# Side-chain replacements in a minibinder against an archaeal FAD/NAD-binding protein

The target is the sulfide/dihydroorotate dehydrogenase-like FAD/NAD-binding protein from Candidatus Bathyarchaeota archaeon.

Target sequence: MDNEIVFKETLAPEVKLIKVRAPLIARKAESGQFVILRVNEEGERIPLTLVDWDPDEGTITLVFKEIGATTRLLGTLEVGDVIHDLAGPLGNSAEIKNYGRVCLIGRGVAIAAVYERASKLKQAENHITSIISARTSKLLIFKEEVKAVSDKFYIATDDGSEGFKGYANELLENLLKSGEQFDLVYVVGAATLMRTVAEVTKKYGVTTIANLNALMLDGTGLCGCCRVTVGGQAKFTCVDGPEFDAHLVDFKEFRARIHTYDEEEKLALKIFEERCRCKG

Starting binder sequence: HRKRKLSEREVKEFSEVMLHFLEVMIKNPKFSEEDKELFRELYEKLKNAKPEEFEEVHRIIYEKIGKVDERTGNPQAMNFYNYLEFIDSILN

Computed backbone of the complex, before any changes:
């Protein structure tokens, strides 16, 4: 049945992976694209990045954090349940080619996007350095999968529970100071991560791509086609992106816009909890 | 069969994105001048449309862009067609 959940797994606290039957999307999907879904008739639409797809099986894979009303509702669905609306793929595909030496950086739920991209770039014969990060080690996902496709693999945790104690941008700068050279840096995560990585890479003159769909992996976006200022011009993530030259993105404006959506999502979650009494 | 009228805000937001798609495609040198002239015509039709005309204009653009996508295989036409299909799923 179309939009049916055929597999479900908990990857970390409040982080779920689902596989969904969507043969038309699976046949058209390309790296970097996303879908828009609505769980039920009363629900809001949210965007989610495609983190895998199988055209032969007719399935797509989504990974999300249960932080908002819609993503919490999605997380209550079980194998055999049907997602009410599912549309895509949307957004431009990424260019997969041999760039040379690529450093991929992701945090939290966005590590799923790092794995998808590192796999494709490795197949295109790039040298892969991966940095995955989280607040603490139990929130890391896809550790073994990312390591397996990486020539060099690093972990950063805010609390130092695993790997480097600190933020991924600090670890990146340590590598650059030590003489590491990259032809491309790819970063996906919260706006703060993407901004701080872009600030580091600008100092070293390294081409840097940010995937603004990272907020969609958190389920906090409103429409899947957010406005962003890039190089002083208004852009839309679904038309011009979702990937952009990170040195040209106005991350402060983008974060401020997302912060407004966070307040609306907090209100929606409160209403959801009061209506459903679904405390687990 | 559920029909939902789009709010004025939704019409405005979808129109802005669709106009931007057309602007980007008009500037793409890989499209023929005949296709670019079509995109300019669609742009003016959407830009001048009243909110109550949006659903009719969307259907016209959806049909014509679908044919461009089918004929050319251009990634921008495909992406725009997918977005138009997303809007269609809301209207139906």
């Amino acid at each position: 049945m179309d939009n049916e959940i055929v597999f479900k797994e908990t990857l970390a606290p409040e982080v779920k992976l689902i596989k969904v039957r969507a043969p038309l999307i699976a046949r058209k999907a390309e790296s970097g694209q996303f879908v828009i879904l609505r769980v039920n008739e009363e629900g809001e639409r949210i965007p989610l990045t495609l983190v895998d797809w199988d055209p032969d099986e007719g399935t797509i894979t989504l990974v999300f954090k249960e932080i908002g009303a819609t993503t919490r509702l999605l997380g209550t669905l079980e194998v055999g349940d049907v997602i009410h609306d599912l549309a895509g793929p949307l957004g431009n595909s990424a260019e997969i080619k041999n760039y040379g030496r690529v450093c991929l950086i992701g945090r939290g739920v966005a590590i799923a996007a790092v794995y998808e991209r590192a796999s494709k770039l490795k197949q295109a014969e790039n040298h892969i350095t991966s940095i995955i990060s989280a607040r603490t080690s139990k929130l890391l996902i896809f550790k073994e999968e990312v390591k397996a496709v990486s020539d060099k693999f690093y972990i950063a945790t805010d609390d130092g529970s695993e790997g480097f104690k600190g933020y991924a941008n600090e670890l990146l700068e340590n590598l650059l100071k030590s003489g590491e050279q990259f032809d491309l840096v790819y970063v996906v995560g919260a706006a703060t991560l993407m901004r701080t990585v872009a600030e580091v890479t600008k100092k070293y003159g390294v081409t840097t791509i940010a995937n603004l769909n990272a907020l969609m992996l958190d389920g906090t976006g409103l429409c899947g086609c957010c406005r962003v200022t890039v190089g002083g011009q208004a852009k839309f993530t679904c038309v011009d992106g979702p990937e952009f030259d990170a040195h040209l993105v106005d991350f402060k404006e983008f974060r401020a816009r997302i912060h407004t959506y966070d307040e609306e999502e907090k209100l929606a979650l409160k209403i959801f909890e009061e209506r459903c009494r679904c405390k687990g | 069969h559920r029909k939902r009228k789009l709010s004025e805000r939704e019409v405005k937001e979808f129109s802005e994105v669709m106009l931007h798609f057309l602007e980007v495609m008009i500037k793409n040198p890989k499209f023929s001048e005949e296709d670019k002239e079509l995109f300019r015509e669609l742009y003016e039709k959407l830009k001048n449309a009243k909110p109550e005309e949006f659903e009719e204009v969307h259907r016209i653009i959806y049909e014509k862009i679908g044919k461009v996508d089918e004929r050319t295989g251009n990634p921008q036409a495909m992406n725009f067609y997918n977005y138009l299909e997303f809007i269609d799923s809301i209207l139906n």

Nothing here is measured: every structure and outcome is a computed prediction.

## 1. Candidate N79M/F86R

Does N79M/F86R leave the binder's predicted affinity intact?

Result: No, predicted affinity drops sharply. In the starting design, our reference, both residues sit on helix 4. Asn79 hydrogen-bonds to the target's Asn92 and the backbones of Gly91 and Cys238, while Phe86 rests against target Ile36, Arg45 and Ala87. The candidate cannot be placed reliably. Methionine probably forfeits those bonds, and arginine may repel target Arg45, but their effects cannot be separated.

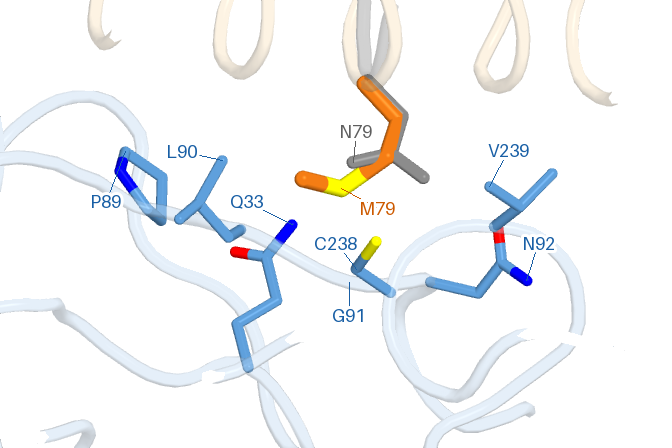
N79M laid onto the reference pose, with the old side chain gray, the new one orange, and target residues including Gly91, Asn92 and Cys238 blue. Here and below, any dashes link polar atoms that lie close in one sampled model; only those that persist from model to model count as bonds in the text.

## 2. Candidate Y83M/F86W

Is Y83M/F86W expected to bind better than the reference?

Result: No, it is predicted to be a poorer binder. On helix 4, Met83 keeps tyrosine's contacts with target Leu90 and Cys238, and Trp86 keeps phenylalanine's partners. Binder Asn82 loses its hydrogen bond to target Lys28. The new shapes may fit less well, though such similar contacts explain little.

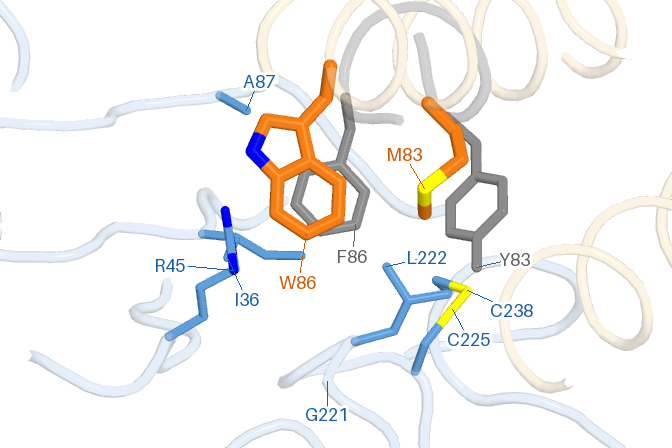
Y83M/F86W with target Ile36, Arg45, Ala87 and Cys238.

## 3. Candidate N79Y

True or false: N79Y boosts predicted affinity.

Result: False; computed affinity falls steeply, and no dependable binding mode emerges. This time position 79 changes alone. Asparagine's small amide can both donate and accept hydrogen bonds close to the target backbone, an arrangement that a bulky ring probably cannot reproduce.

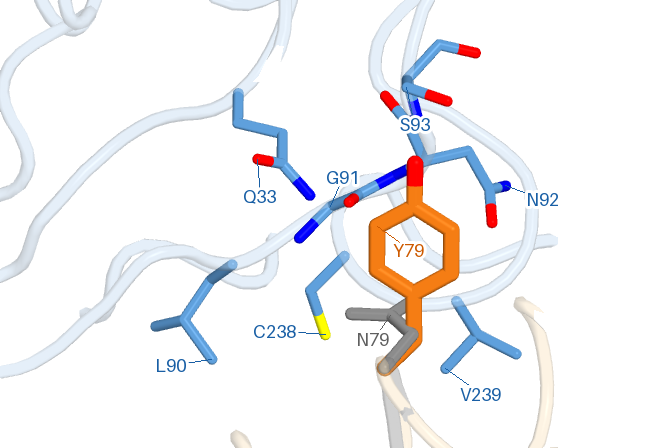
N79Y laid onto the reference pose, with target Gly91, Asn92 and Cys238.

## 4. Candidate R2K

Does R2K strengthen the binder's modelled hold on the target?

Result: No, predicted binding stays roughly where it was. Arg2, in the binder's opening loop, forms a salt bridge with target Glu41, whereas Lys2 finds no lasting partner. The bridge therefore seems dispensable. The reference is unchanged.

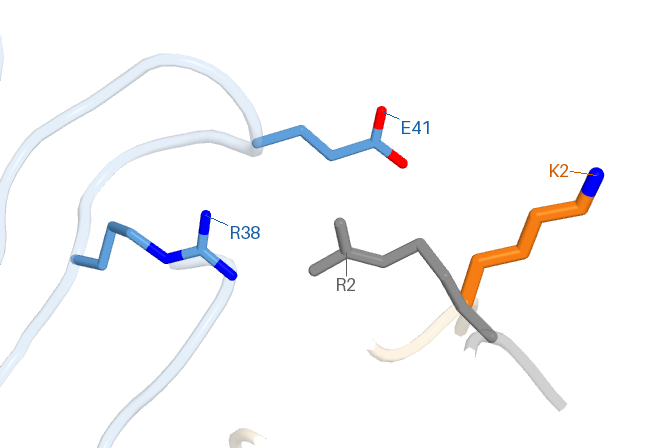
R2K with target Arg38 and Glu41.

## 5. Candidate N79S/N82M

Compared with the reference, does N79S/N82M have improved predicted binding?

Result: No, predicted binding declines greatly, and the binder's placement becomes uncertain. Serine may be too short to reach Asn79's partners. One helical turn along, methionine lacks the amide of Asn82, which hydrogen-bonds to the target's Lys28 and Pro89 backbone. Either replacement could be responsible.

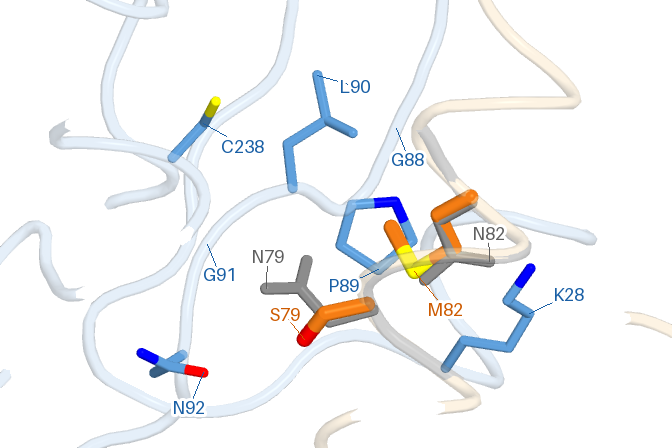
N79S/N82M laid onto the reference pose, with target Lys28, Pro89 and Gly91.

## 6. Candidate I87F

Does I87F leave predicted affinity intact?

Result: Yes, computed affinity is about the same. Ile87 on helix 4 has no stable target partner, and Phe87 only grazes target Arg45. The binder shifts: its Val24 meets target Val239 and its Asn82 meets target Gly88, while links to target Glu41 and Lys28 disappear. These changes may offset each other, and the replacement is not kept.

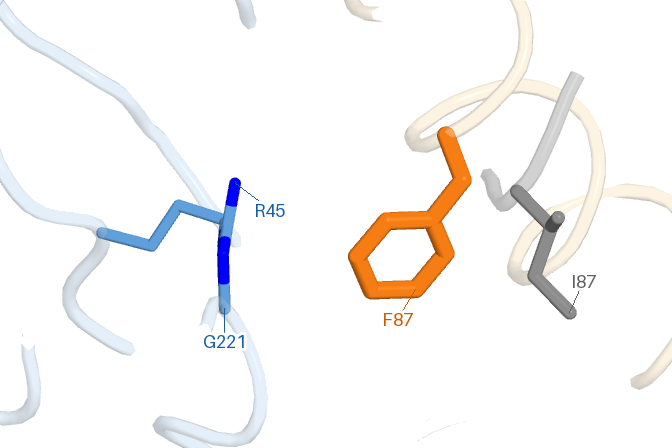
I87F with target Arg45 and Gly221.

## 7. Candidate V17E/N79Y

Is V17E/N79Y predicted to be a better binder than the reference?

Result: No, it is predicted to be far poorer, with no trustworthy placement. Val17 on helix 1 lies against target Cys225 and Phe236, a nonpolar patch unlikely to welcome glutamate. However, N79Y alone already causes a large decline, so the cost of V17E is unknown.

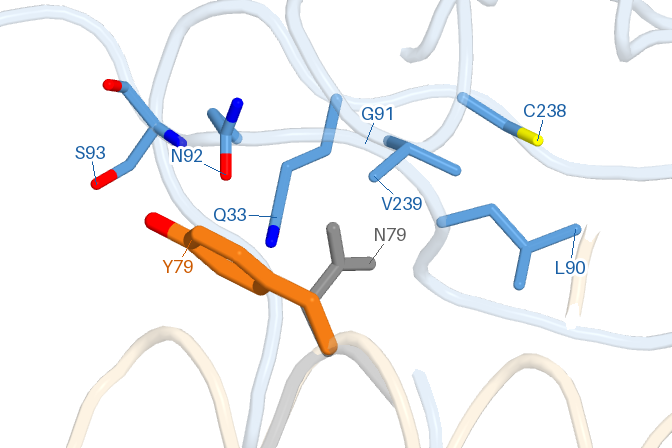
N79Y laid onto the reference pose, with target Leu90, Gly91 and Asn92.

## 8. Candidate R2K/F21R

True or false: R2K/F21R raises computed affinity.

Result: False; predicted affinity goes far down. Phe21 on helix 1 leans on target Val239. Arg21 keeps that contact, hydrogen-bonds to the same residue's backbone and forms a salt bridge with target Asp240. Meanwhile, binder His20 and Asn79 each lose some contacts. Since R2K alone is neutral, F21R is the likely cause: the new bonds may not repay the cost of pulling a charge out of water.

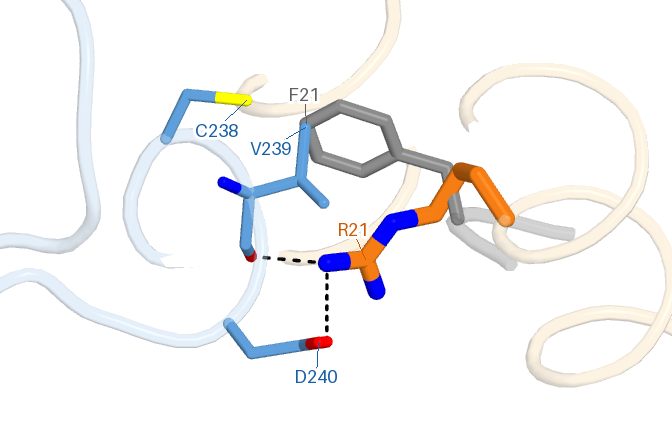
F21R with target Cys238, Val239 and Asp240.

## 9. Candidate R2P/Y83D

Does R2P/Y83D tighten the binder's predicted grip?

Result: No, modelled binding gets much weaker, and no convincing complex forms. Proline cannot make Arg2's salt bridge, which seems expendable, but it also constrains the loop. Aspartate puts a charge where binder Tyr83 covers target Leu90 and Cys238. That looks more damaging, although neither replacement is tested alone.

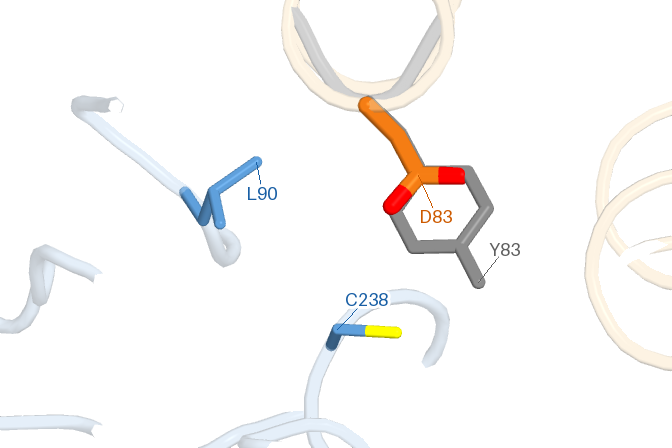
Y83D laid onto the reference pose, with target Leu90 and Cys238.

## 10. Candidate R2K/F86I

Against the reference, does R2K/F86I show improved predicted binding?

Result: Yes, predicted binding improves. Lys2 again gives up the salt bridge, while Ile86 touches target Ile36, Arg45 and Ala87 as phenylalanine does. Binder Val24, Met78 and Asn79 gain contacts with target Val239, Lys28 and Leu90, respectively, though binder Asn82 loses its bond to Lys28. With R2K neutral alone, F86I probably earns the credit, perhaps because a smaller side chain lets the helices settle closer. Both replacements enter the new reference.

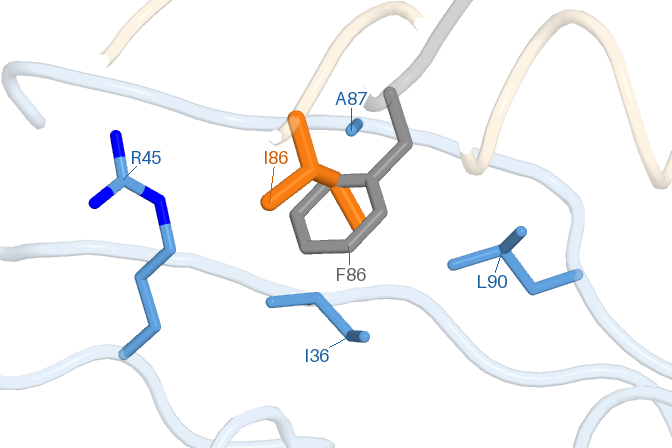
F86I with target Ile36, Arg45, Ala87 and Leu90.

## 11. Candidate R4Y

Does R4Y preserve the binder's predicted affinity?

Result: Yes, computed affinity holds level. Arg4 in the opening loop has no persistent contact in this reference, and Tyr4 merely brushes target Leu222. Binder Phe14 and Ile90 also reach that leucine, without evident benefit. The reference keeps Arg4.

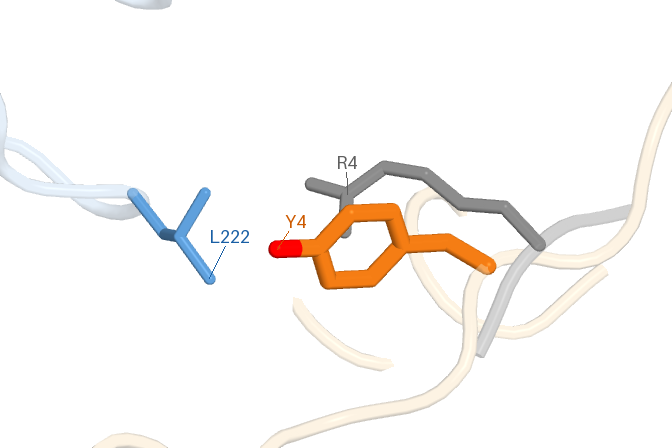
R4Y with target Leu222.

## 12. Candidate F14D

Is the F14D version expected to bind better than the reference?

Result: Yes, it is predicted to be the better binder. Phe14 on helix 1 touches target Cys223, whereas Asp14 forms a salt bridge with target Arg45. Binder Arg9 also pairs with target Glu264. These attractions apparently outweigh the loss of binder Ser89's hydrogen bond to Arg45, and the approach of binder Arg4 and Glu10 to like charges on target Arg38 and Glu44. F14D joins the reference.

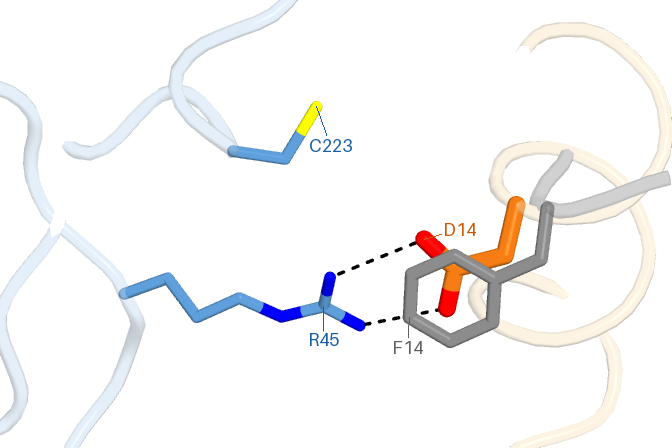
F14D with target Arg45 and Cys223.

## 13. Candidate R9A/F21I

True or false: R9A/F21I increases predicted affinity.

Result: False; computed affinity goes down. Arg9 on helix 1 lies against target Tyr261, hydrogen-bonds to it and pairs with target Glu264. Alanine trades all this for a faint touch on target Leu222. Binder Phe21 now spans target Cys238 and Val239, but Ile21 reaches only Val239. Either loss may matter, and new contacts from binder Glu10 and Glu13 around Leu222 do not appear to compensate.

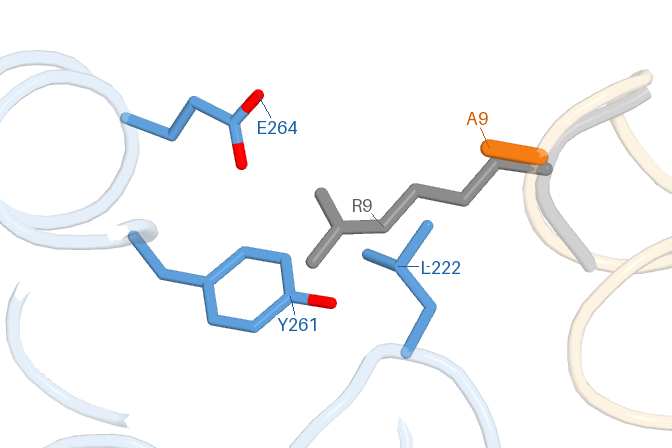
R9A with target Leu222, Tyr261 and Glu264.

## 14. Candidate D14F/F21W

Does D14F/F21W strengthen the modelled hold on the target?

Result: No, predicted binding gets far weaker. Restoring Phe14 removes the salt bridge to target Arg45, and binder Glu10 loses its own bridge there too. Trp21 keeps target Val239 but not Cys238, and the binder shifts. Undoing F14D probably hurts, and the larger ring may add to the damage.

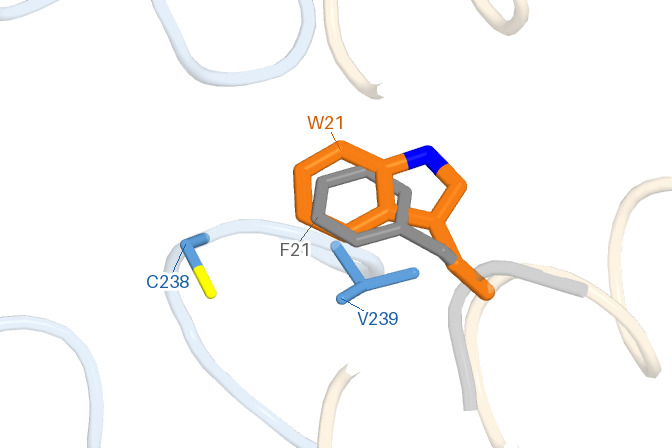
F21W with target Cys238 and Val239.

## 15. Candidate F21H/M78K

Does F21H/M78K improve on the reference's predicted binding?

Result: No, predicted binding declines steeply. The more polar His21 retains only target Val239. On helix 4, Met78 rests against target Lys28, whereas Lys78 makes no lasting contact, possibly because the positive charges repel. Binder Arg9's salt bridge also disappears. Neither replacement can be blamed individually.

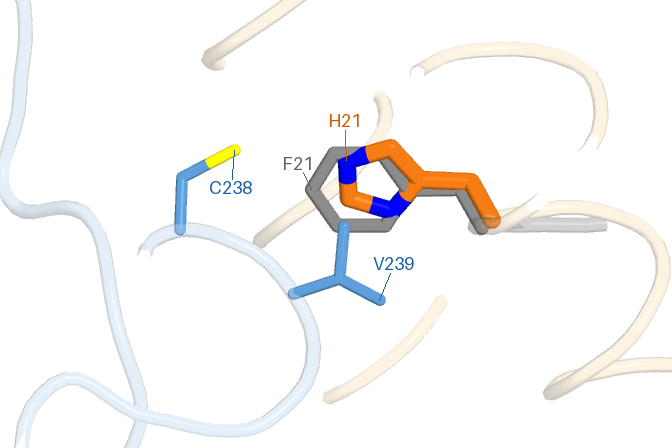
F21H with target Cys238 and Val239.

## 16. Candidate F21Y

Does F21Y leave computed affinity intact?

Result: Yes, predicted affinity is about level. Tyr21 keeps target Val239 but loses Cys238, and binder Asn79 loses its packing against target Gly91 and its bond to the Cys238 backbone. Similar losses accompany poorer candidates, so contacts alone do not explain the difference. Tyrosine's resemblance to phenylalanine may be what counts. The reference keeps Phe21.

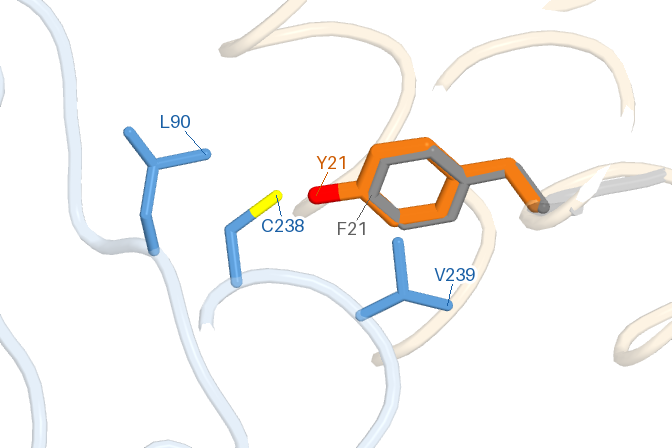
F21Y with target Leu90, Cys238 and Val239.

## What this target wants from a binder

The best design overall is R2K/F14D/F86I, predicted to bind far better than the start, with a confidently modelled interface.

Final sequence: HKKRKLSEREVKEDSEVMLHFLEVMIKNPKFSEEDKELFRELYEKLKNAKPEEFEEVHRIIYEKIGKVDERTGNPQAMNFYNYLEIIDSILN

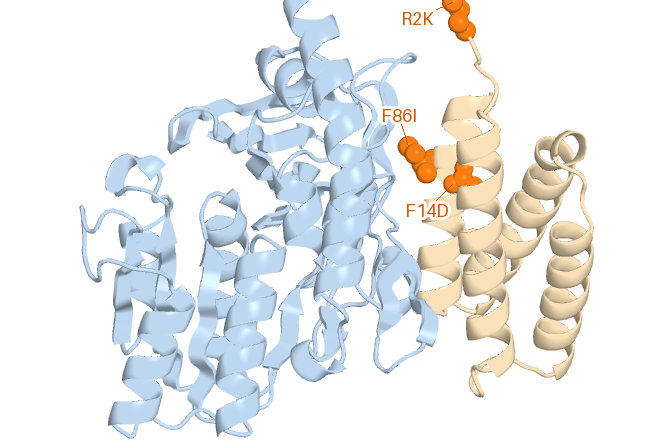
The final complex, with the target pale blue, the binder pale orange and the R2K/F14D/F86I side chains as orange spheres.

The predictions favor an interface carried by binder helices 1 and 4. On helix 4, they favor the small amide of Asn79 against the target backbone at Gly91 and Cys238, probably supported by Asn82. They also favor nonpolar packing from Tyr83, and a compact hydrophobic side chain, isoleucine, at position 86 against target Ile36, Arg45 and Ala87.

On helix 1, they favor a negative charge at position 14 facing target Arg45, and phenylalanine or tyrosine at 21 over target Val239. Binder Val17 and His20 cover target Phe236, and binder Arg9 pairs with target Glu264, though none of these is tested alone. Positions 2, 4 and 87 tolerate the single replacements tried.

The predictions argue against tyrosine at binder position 79 and arginine at 21. Less certainly, because the evidence comes from paired replacements, they discourage other changes at those sites and charges at 17, 78, 83 or 86. Extra contacts alone do not ensure better predicted binding, so a side chain's size and polarity should suit the surface it faces.